User: The target is a DUF5611 domain-containing protein from Methanomicrobia: MGENISEYKFKRGFKPENERIRGIMEDIFEVKPAENGGKLTLRYGAIKELKAWVEDKKLFVETSSDLSVKDEKLILDTNKRFRDFLEEATGYTAKERLKAAKKAVAGE

The starting binder is a nanobody: QLQLVESGGGLVQAGGSMRLSCAASGSLSNFWVGWHRQAPGKQRELVAAIIITDTTYDDSVKGRFTISRDNTKNTVYLQMNSLKVEDTAVYYCARFDFLTLRPLYWGQGTQVTVSS

Folding the sequences together gives this model.
Amino acid sequence: MGENISEYKFKRGFKPENERIRGIMEDIFEVKPAENGGKLTLRYGAIKELKAWVEDKKLFVETSSDLSVKDEKLILDTNKRFRDFLEEATGYTAKERLKAAKKAVAGE
Amino acid sequence: QLQLVESGGGLVQAGGSMRLSCAASGSLSNFWVGWHRQAPGKQRELVAAIIITDTTYDDSVKGRFTISRDNTKNTVYLQMNSLKVEDTAVYYCARFDFLTLRPLYWGQGTQVTVSS
Repeated sequence: MGENISEYKFKRGFKPENERIRGIMEDIFEVKPAENGGKLTLRYGAIKELKAWVEDKKLFVETSSDLSVKDEKLILDTNKRFRDFLEEATGYTAKERLKAAKKAVAGE
Repeated sequence: QLQLVESGGGLVQAGGSMRLSCAASGSLSNFWVGWHRQAPGKQRELVAAIIITDTTYDDSVKGRFTISRDNTKNTVYLQMNSLKVEDTAVYYCARFDFLTLRPLYWGQGTQVTVSS
């Protein structure tokens, strides 16, 4: 799937549980996500919709952007919170996720 | 329909410097924009990207490469210093998804060849 859905592995010790993801979303974005059909949804800053769910021991994330937001400070804040969310949820930093992708492409 | 055009590639000796440019047909504001490279027999890999003032670099180029942008020209630059033979690749400009580093639009690529 190449559109708006990304999947992420969990580092050892990071449990693939919706309630843990909900708590991280509430903490990182300071809003309470809604839940429909096991999928957690929120809106924040330049994110029109962030949808997250756990399936098959992976984190799935679907996003859409609010392109009407032009405030650079809010855009940077939104991007930082999104990176923080992925790090807290998965246990991997953005650098570690990039390294994993590079290693798989280069040798695998 | 966004078009990205790379320029500045060529042949350079190891230890040398080169600057790549990527001119966009539309606004690059508020998106991740950056560079991937593809060495022979390998898949494309992210080199550097920038959104507004935030940057990210692959560890292999950090400290040697600098990404920058000129919003008035819709242009992104990659300054490559202390070039190594392993930097030899086709370099592609990309505009990415807003939040992730998933490329959505690609340029045609420009060859960079570093000789020893």

Where do they meet?

Advisor: The nanobody's binding loops, or CDRs, lie against the target's helical residues E72, I75, L76, N79, F82 and R83, and reach its A46, I47, T63, S65 and L67 in loops and a strand. Target L98, K102 and V105 form a second helical patch, met partly by the nanobody's framework. Numbering is sequential along each chain, with no antibody scheme. All structures and binding effects here are computational predictions, not experimental measurements.

User: The first candidate has N30V and F98A. Binder N30, in CDR1, touches target I75, while F98, in CDR3, rests on target A46, S65 and I75. Good idea or bad idea for binding?

Advisor: Bad idea; predicted binding drops sharply, and no reliable bound pose emerges. Cutting a phenyl ring to a methyl may leave a gap, but either substitution could be responsible.

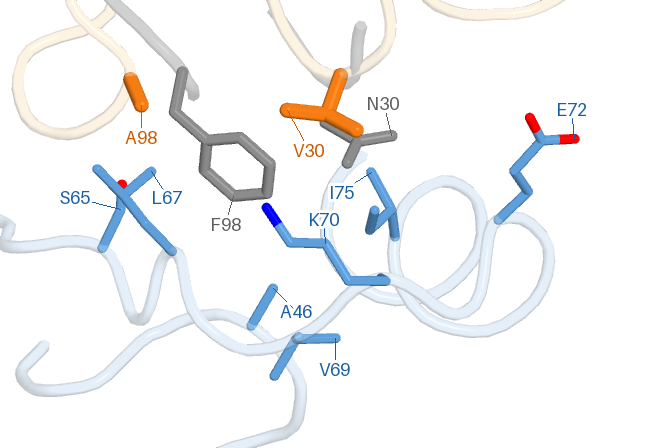
N30V and F98A are overlaid on the earlier pose near target A46, S65 and I75, with old side chains gray, new ones orange and target residues blue. Dashes in these pictures mark polar contacts in a single prediction; the text counts only contacts that most of the models share.

User: Take N30I alone, changing that same neighbour of target I75. Is binding up, down or flat?

Advisor: Down from the start, in the prediction, with the nanobody's placement uncertain. This position may prefer a polar amide to a branched hydrocarbon, which would also fit the valine candidate.

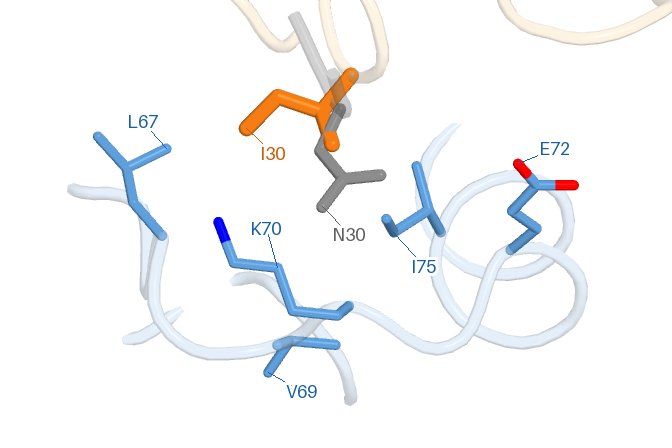
N30I is shown beside target L67, V69 and I75.

User: What verdict would you give F98L with R102K? The binder's F98 ring meets target A46, S65 and I75, and its R102, also in CDR3, only grazes target N4.

Advisor: Neutral; computed binding is about flat, so the start remains the working design. Leucine keeps just the contact with target S65, and lysine still grazes target N4. Both preserve their side chain's general character, which may be why the pair is tolerated.

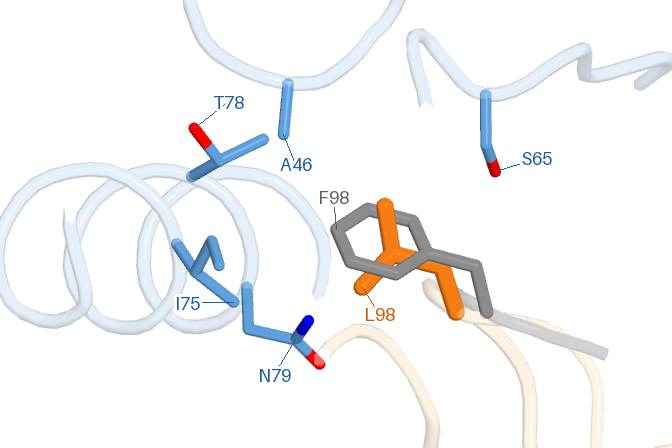
F98L is shown among target A46, S65, I75 and N79.

User: Binder W32, in CDR1, hydrogen-bonds to target N79, and R102 brushes target N4. What are W32Y and R102W together likely to do?

Advisor: Likely diminish binding greatly, and the prediction settles on no dependable complex. Tyrosine may fail to reproduce the indole's fit, or tryptophan may be too bulky at 102.

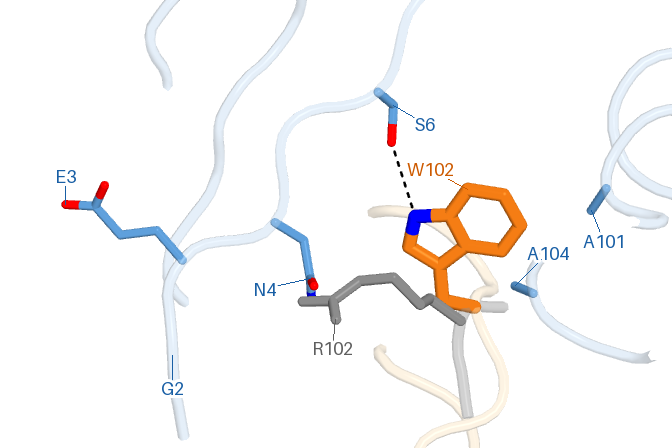
R102W is shown near target E3, N4 and S6.

User: Binder L99, in CDR3, sits against target I47, T63, N79 and F82. Is binding better after L99E, or not?

Advisor: Not. It is predicted to be far worse, with no trustworthy pose. Target I47 and F82 make this spot hydrophobic, and burying a carboxylate there probably costs its hydration with little in return.

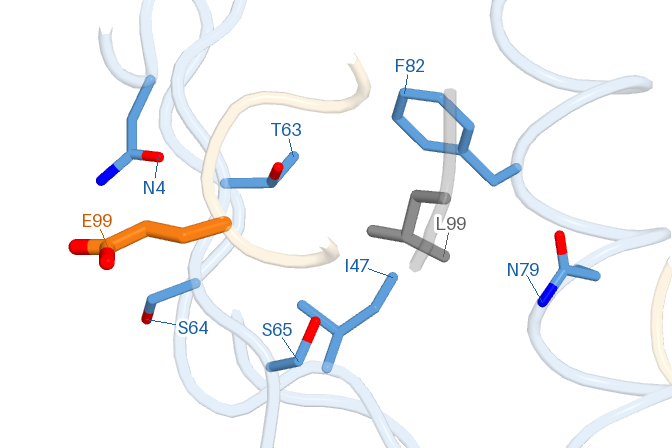
L99E is overlaid on the earlier pose among target I47, T63, N79 and F82.

User: Neither binder S29 in CDR1 nor F96 in CDR3 touches the target consistently. S29L with F96M: good idea or bad?

Advisor: Good idea; predicted affinity rises greatly, and this becomes the working design. L29 lies against target K70, E72 and I75, while M96 has no stable contact. Binder N30 gains a hydrogen bond to the backbone of target V69, and the F98 backbone gains one to target N79. In exchange, N30 leaves target I75, and target N79 loses its hydrogen bond with W32 and its contact with L99.

Leucine plausibly helps by covering the target's I75 and the hydrocarbon stems of its charged neighbours, though an indirect contribution from M96 cannot be excluded.

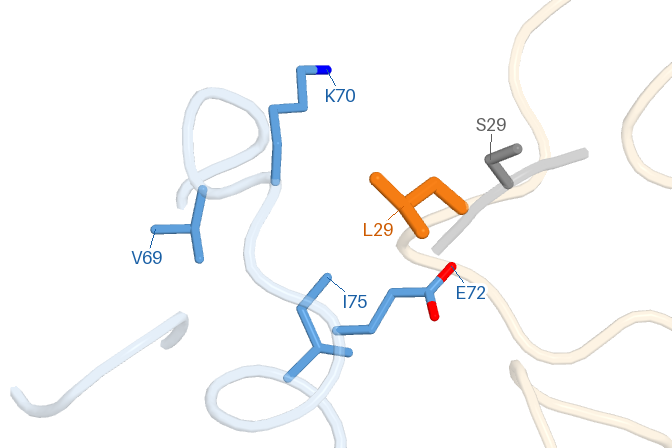
S29L is shown with target K70, E72 and I75.

User: Binder F98 now touches target A46, I75, T78 and N79, besides making that backbone bond. Up, down or flat after F98L alone?

Advisor: Up, by the prediction, so F98L joins the working design. Binder L98 keeps both the backbone bond and the packing at target N79. Its shorter reach does not explain the gain, though leucine may fit more easily. The earlier neutral result involves R102K and a different background, and either could account for the difference.

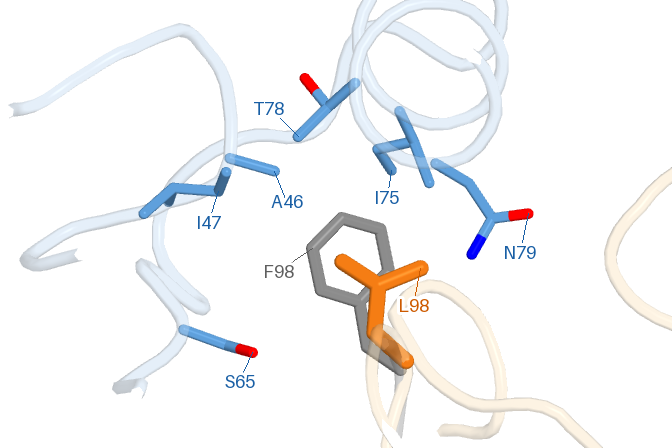
F98L is shown against target A46, I75, T78 and N79.

User: Binder W32 leans on target N79, and I52, in CDR2, on target E72, I75 and L76. What is your verdict on W32F with I52M?

Advisor: Unfavourable; modelled binding falls steeply, leaving no convincing arrangement. Both replacements are hydrophobic, which suggests that shape matters at one or both positions along this helix.

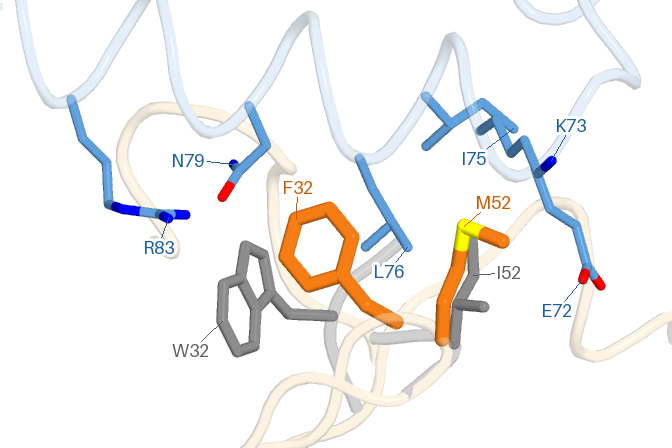
W32F and I52M are overlaid on the earlier pose beside target E72, I75, L76 and N79.

User: What are W32T and L99Q likely to do? They replace the binder's ring at target N79 and its leucine at target I47, T63 and F82.

Advisor: They are expected to weaken binding severely, and the new contacts cannot be assigned. Threonine offers much less surface, and glutamine brings a polar group to a hydrophobic patch; either might be enough.

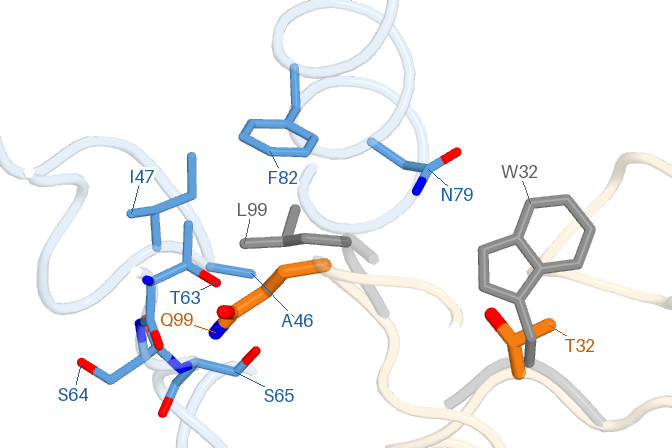
W32T and L99Q are overlaid on the earlier pose near target I47, T63, N79 and F82.

User: Binder F31, in CDR1, contacts target L67, and binder L98 contacts target N79. Is binding better after F31Y with L98D?

Advisor: No, it is computed to be much worse, without a well-defined pose. Aspartate may be costly to shield from water beside the target helix, although tyrosine's added hydroxyl could also interfere.

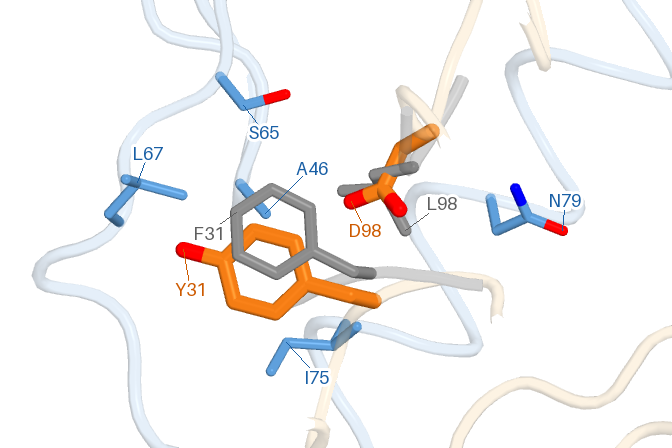
F31Y and L98D are overlaid on the earlier pose by target L67, I75 and N79.

User: In the working design, D54 of CDR2 rests on target L76. Is D54L a good idea or a bad one?

Advisor: A bad one; predicted binding drops. Leucine only skims target L76, N79 and R83, so it seems to add hydrophobic surface without burying it. Aspartate may also suit the nearby positive charge of target R83, its salt-bridge partner in the starting design.

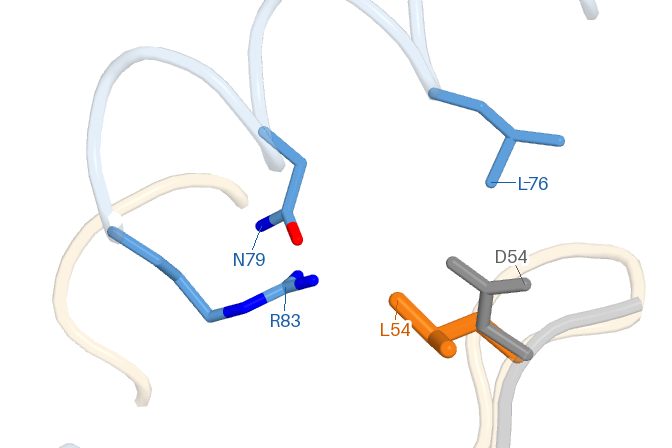
D54L is shown with target L76, N79 and R83.

User: Binder F31 meets target L67, and I52 spans target E72, I75 and L76. Up, down or flat after F31Y with I52E?

Advisor: Far down in the prediction, and no pose is credible. Glutamate would face both hydrophobic side chains and the like charge of target E72. That is a plausible cause, but F31Y is again untested on its own.

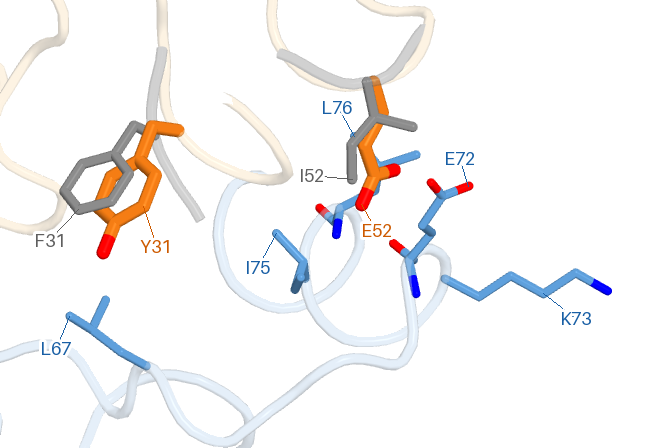
F31Y and I52E are overlaid on the earlier pose near target L67, E72, I75 and L76.

User: What verdict would you give L99F, where the binder's leucine nestles against target I47, T63 and F82?

Advisor: Neutral; modelled binding holds about steady, and the working design keeps leucine. Phenylalanine retains those partners and adds target S65 and T78. Binder L98 picks up target I75, while W32 loses target N79. There appears to be room for a ring, but the extra contact brings no clear benefit.

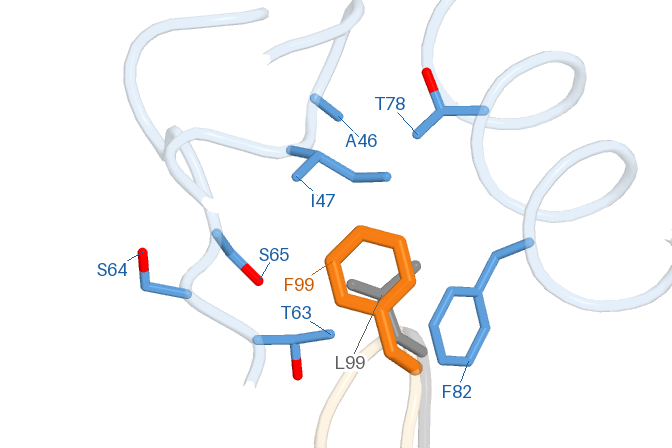
L99F is shown among target I47, T63, S65, T78 and F82.

User: Binder L29 covers target K70, E72 and I75, and L99 meets target I47, T63 and F82. What are L29W and L99Y likely to do?

Advisor: A large loss of binding is expected, with the nanobody's placement unresolved. Tryptophan may be too big at 29. Since phenylalanine is tolerated at 99, any trouble there would probably come from burying tyrosine's hydroxyl.

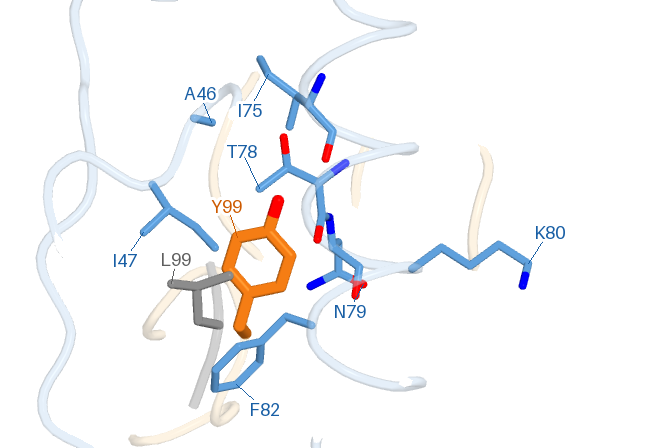
L99Y is overlaid on the earlier pose by target I47, T78, N79 and F82.

User: Binder I51, in CDR2, lightly brushes target I75 and L76, and L101, in CDR3, now has no lasting contact. Is binding better after I51L with L101F, or not?

Advisor: Better, yes, as computed, and both enter the working design. L51 settles against target L76 and N79, while F101 just reaches the target's L98. The binder's own L98 gains contact with target I75. Moving the branch point outward at 51 may improve the fit to the helix, but the gain belongs to the pair.

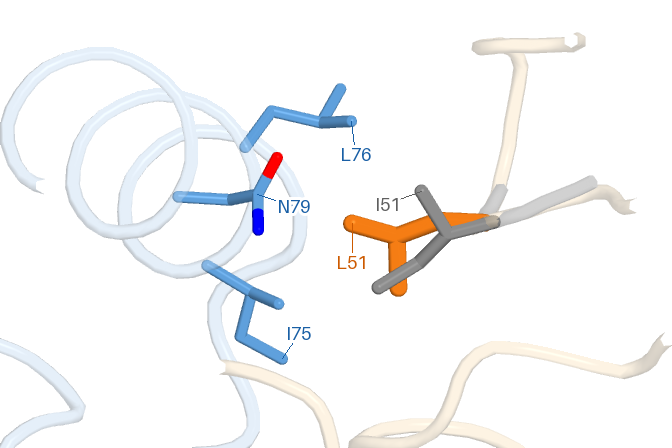
I51L is shown beside target I75, L76 and N79.

User: Binder I52 rests on target E72, I75 and L76, and binder L98 on target I75 and N79, with its backbone bonded to the latter. I52T with L98R: good idea or bad?

Advisor: Bad idea; predicted binding drops steeply, with no reliable pose. Threonine may give up hydrophobic packing, and arginine may be too long and charged for its site, but their effects cannot be separated.

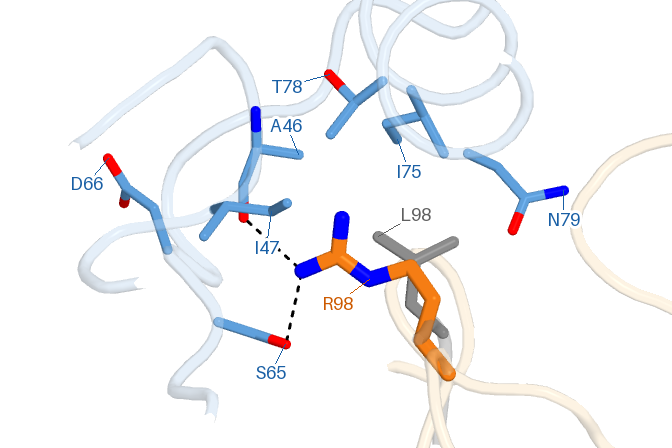
L98R is shown near target S65, I75 and N79.

User: In the binder's CDR2, T53 grazes target L76 and D58 forms a salt bridge with target K102. Up, down or flat after T53I with D58W?

Advisor: Down, in the prediction, so neither is kept. I53 presses on target L76 and W58 on target L98. Binder Q43 gains target A106, and the backbone of binder Y57 hydrogen-bonds to target K95. However, the bridge to target K102 disappears, as does one between binder D59 and target K95. The added contacts may not repay the lost charge pairs.

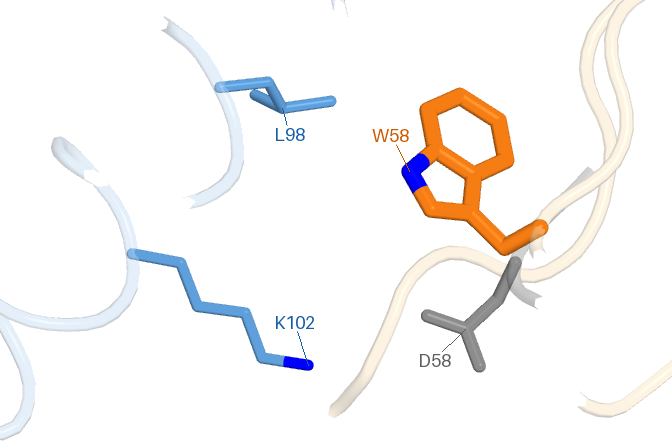
D58W is shown with target L98 and K102.

User: Which design comes out best overall?

Advisor: It carries S29L, I51L, F96M, F98L and L101F, and is predicted to bind far better than the start, with a confidently modelled interface: QLQLVESGGGLVQAGGSMRLSCAASGSLLNFWVGWHRQAPGKQRELVAAILITDTTYDDSVKGRFTISRDNTKNTVYLQMNSLKVEDTAVYYCARMDLLTFRPLYWGQGTQVTVSS

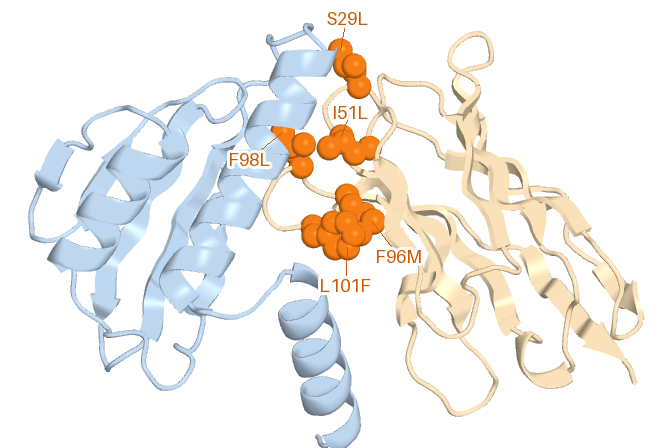
The final complex is shown with the target pale blue, the binder pale orange and side chains that differ from the start as orange spheres.

User: What does this target want from a binder?

Advisor: In the best design, all three CDRs converge on the target helix around I75, L76 and N79. The predictions favor medium-sized hydrophobic side chains along that helix: binder L29, L51, I52 and L98. They favor leucine or phenylalanine at 99, against target I47 and F82, and asparagine at 30, where it can bond to the target backbone. Binder F31 and W32 appear worth retaining, though their replacements all come in pairs. Aspartate is preferred over leucine at 54, and binder D58 and D59 complement target K102 and K95.

The predictions disfavor a negative charge at 99 and, less certainly because the substitutions are paired, polar or charged groups at 52 and 98, tryptophan at 29, and trading salt bridges for hydrophobic bulk.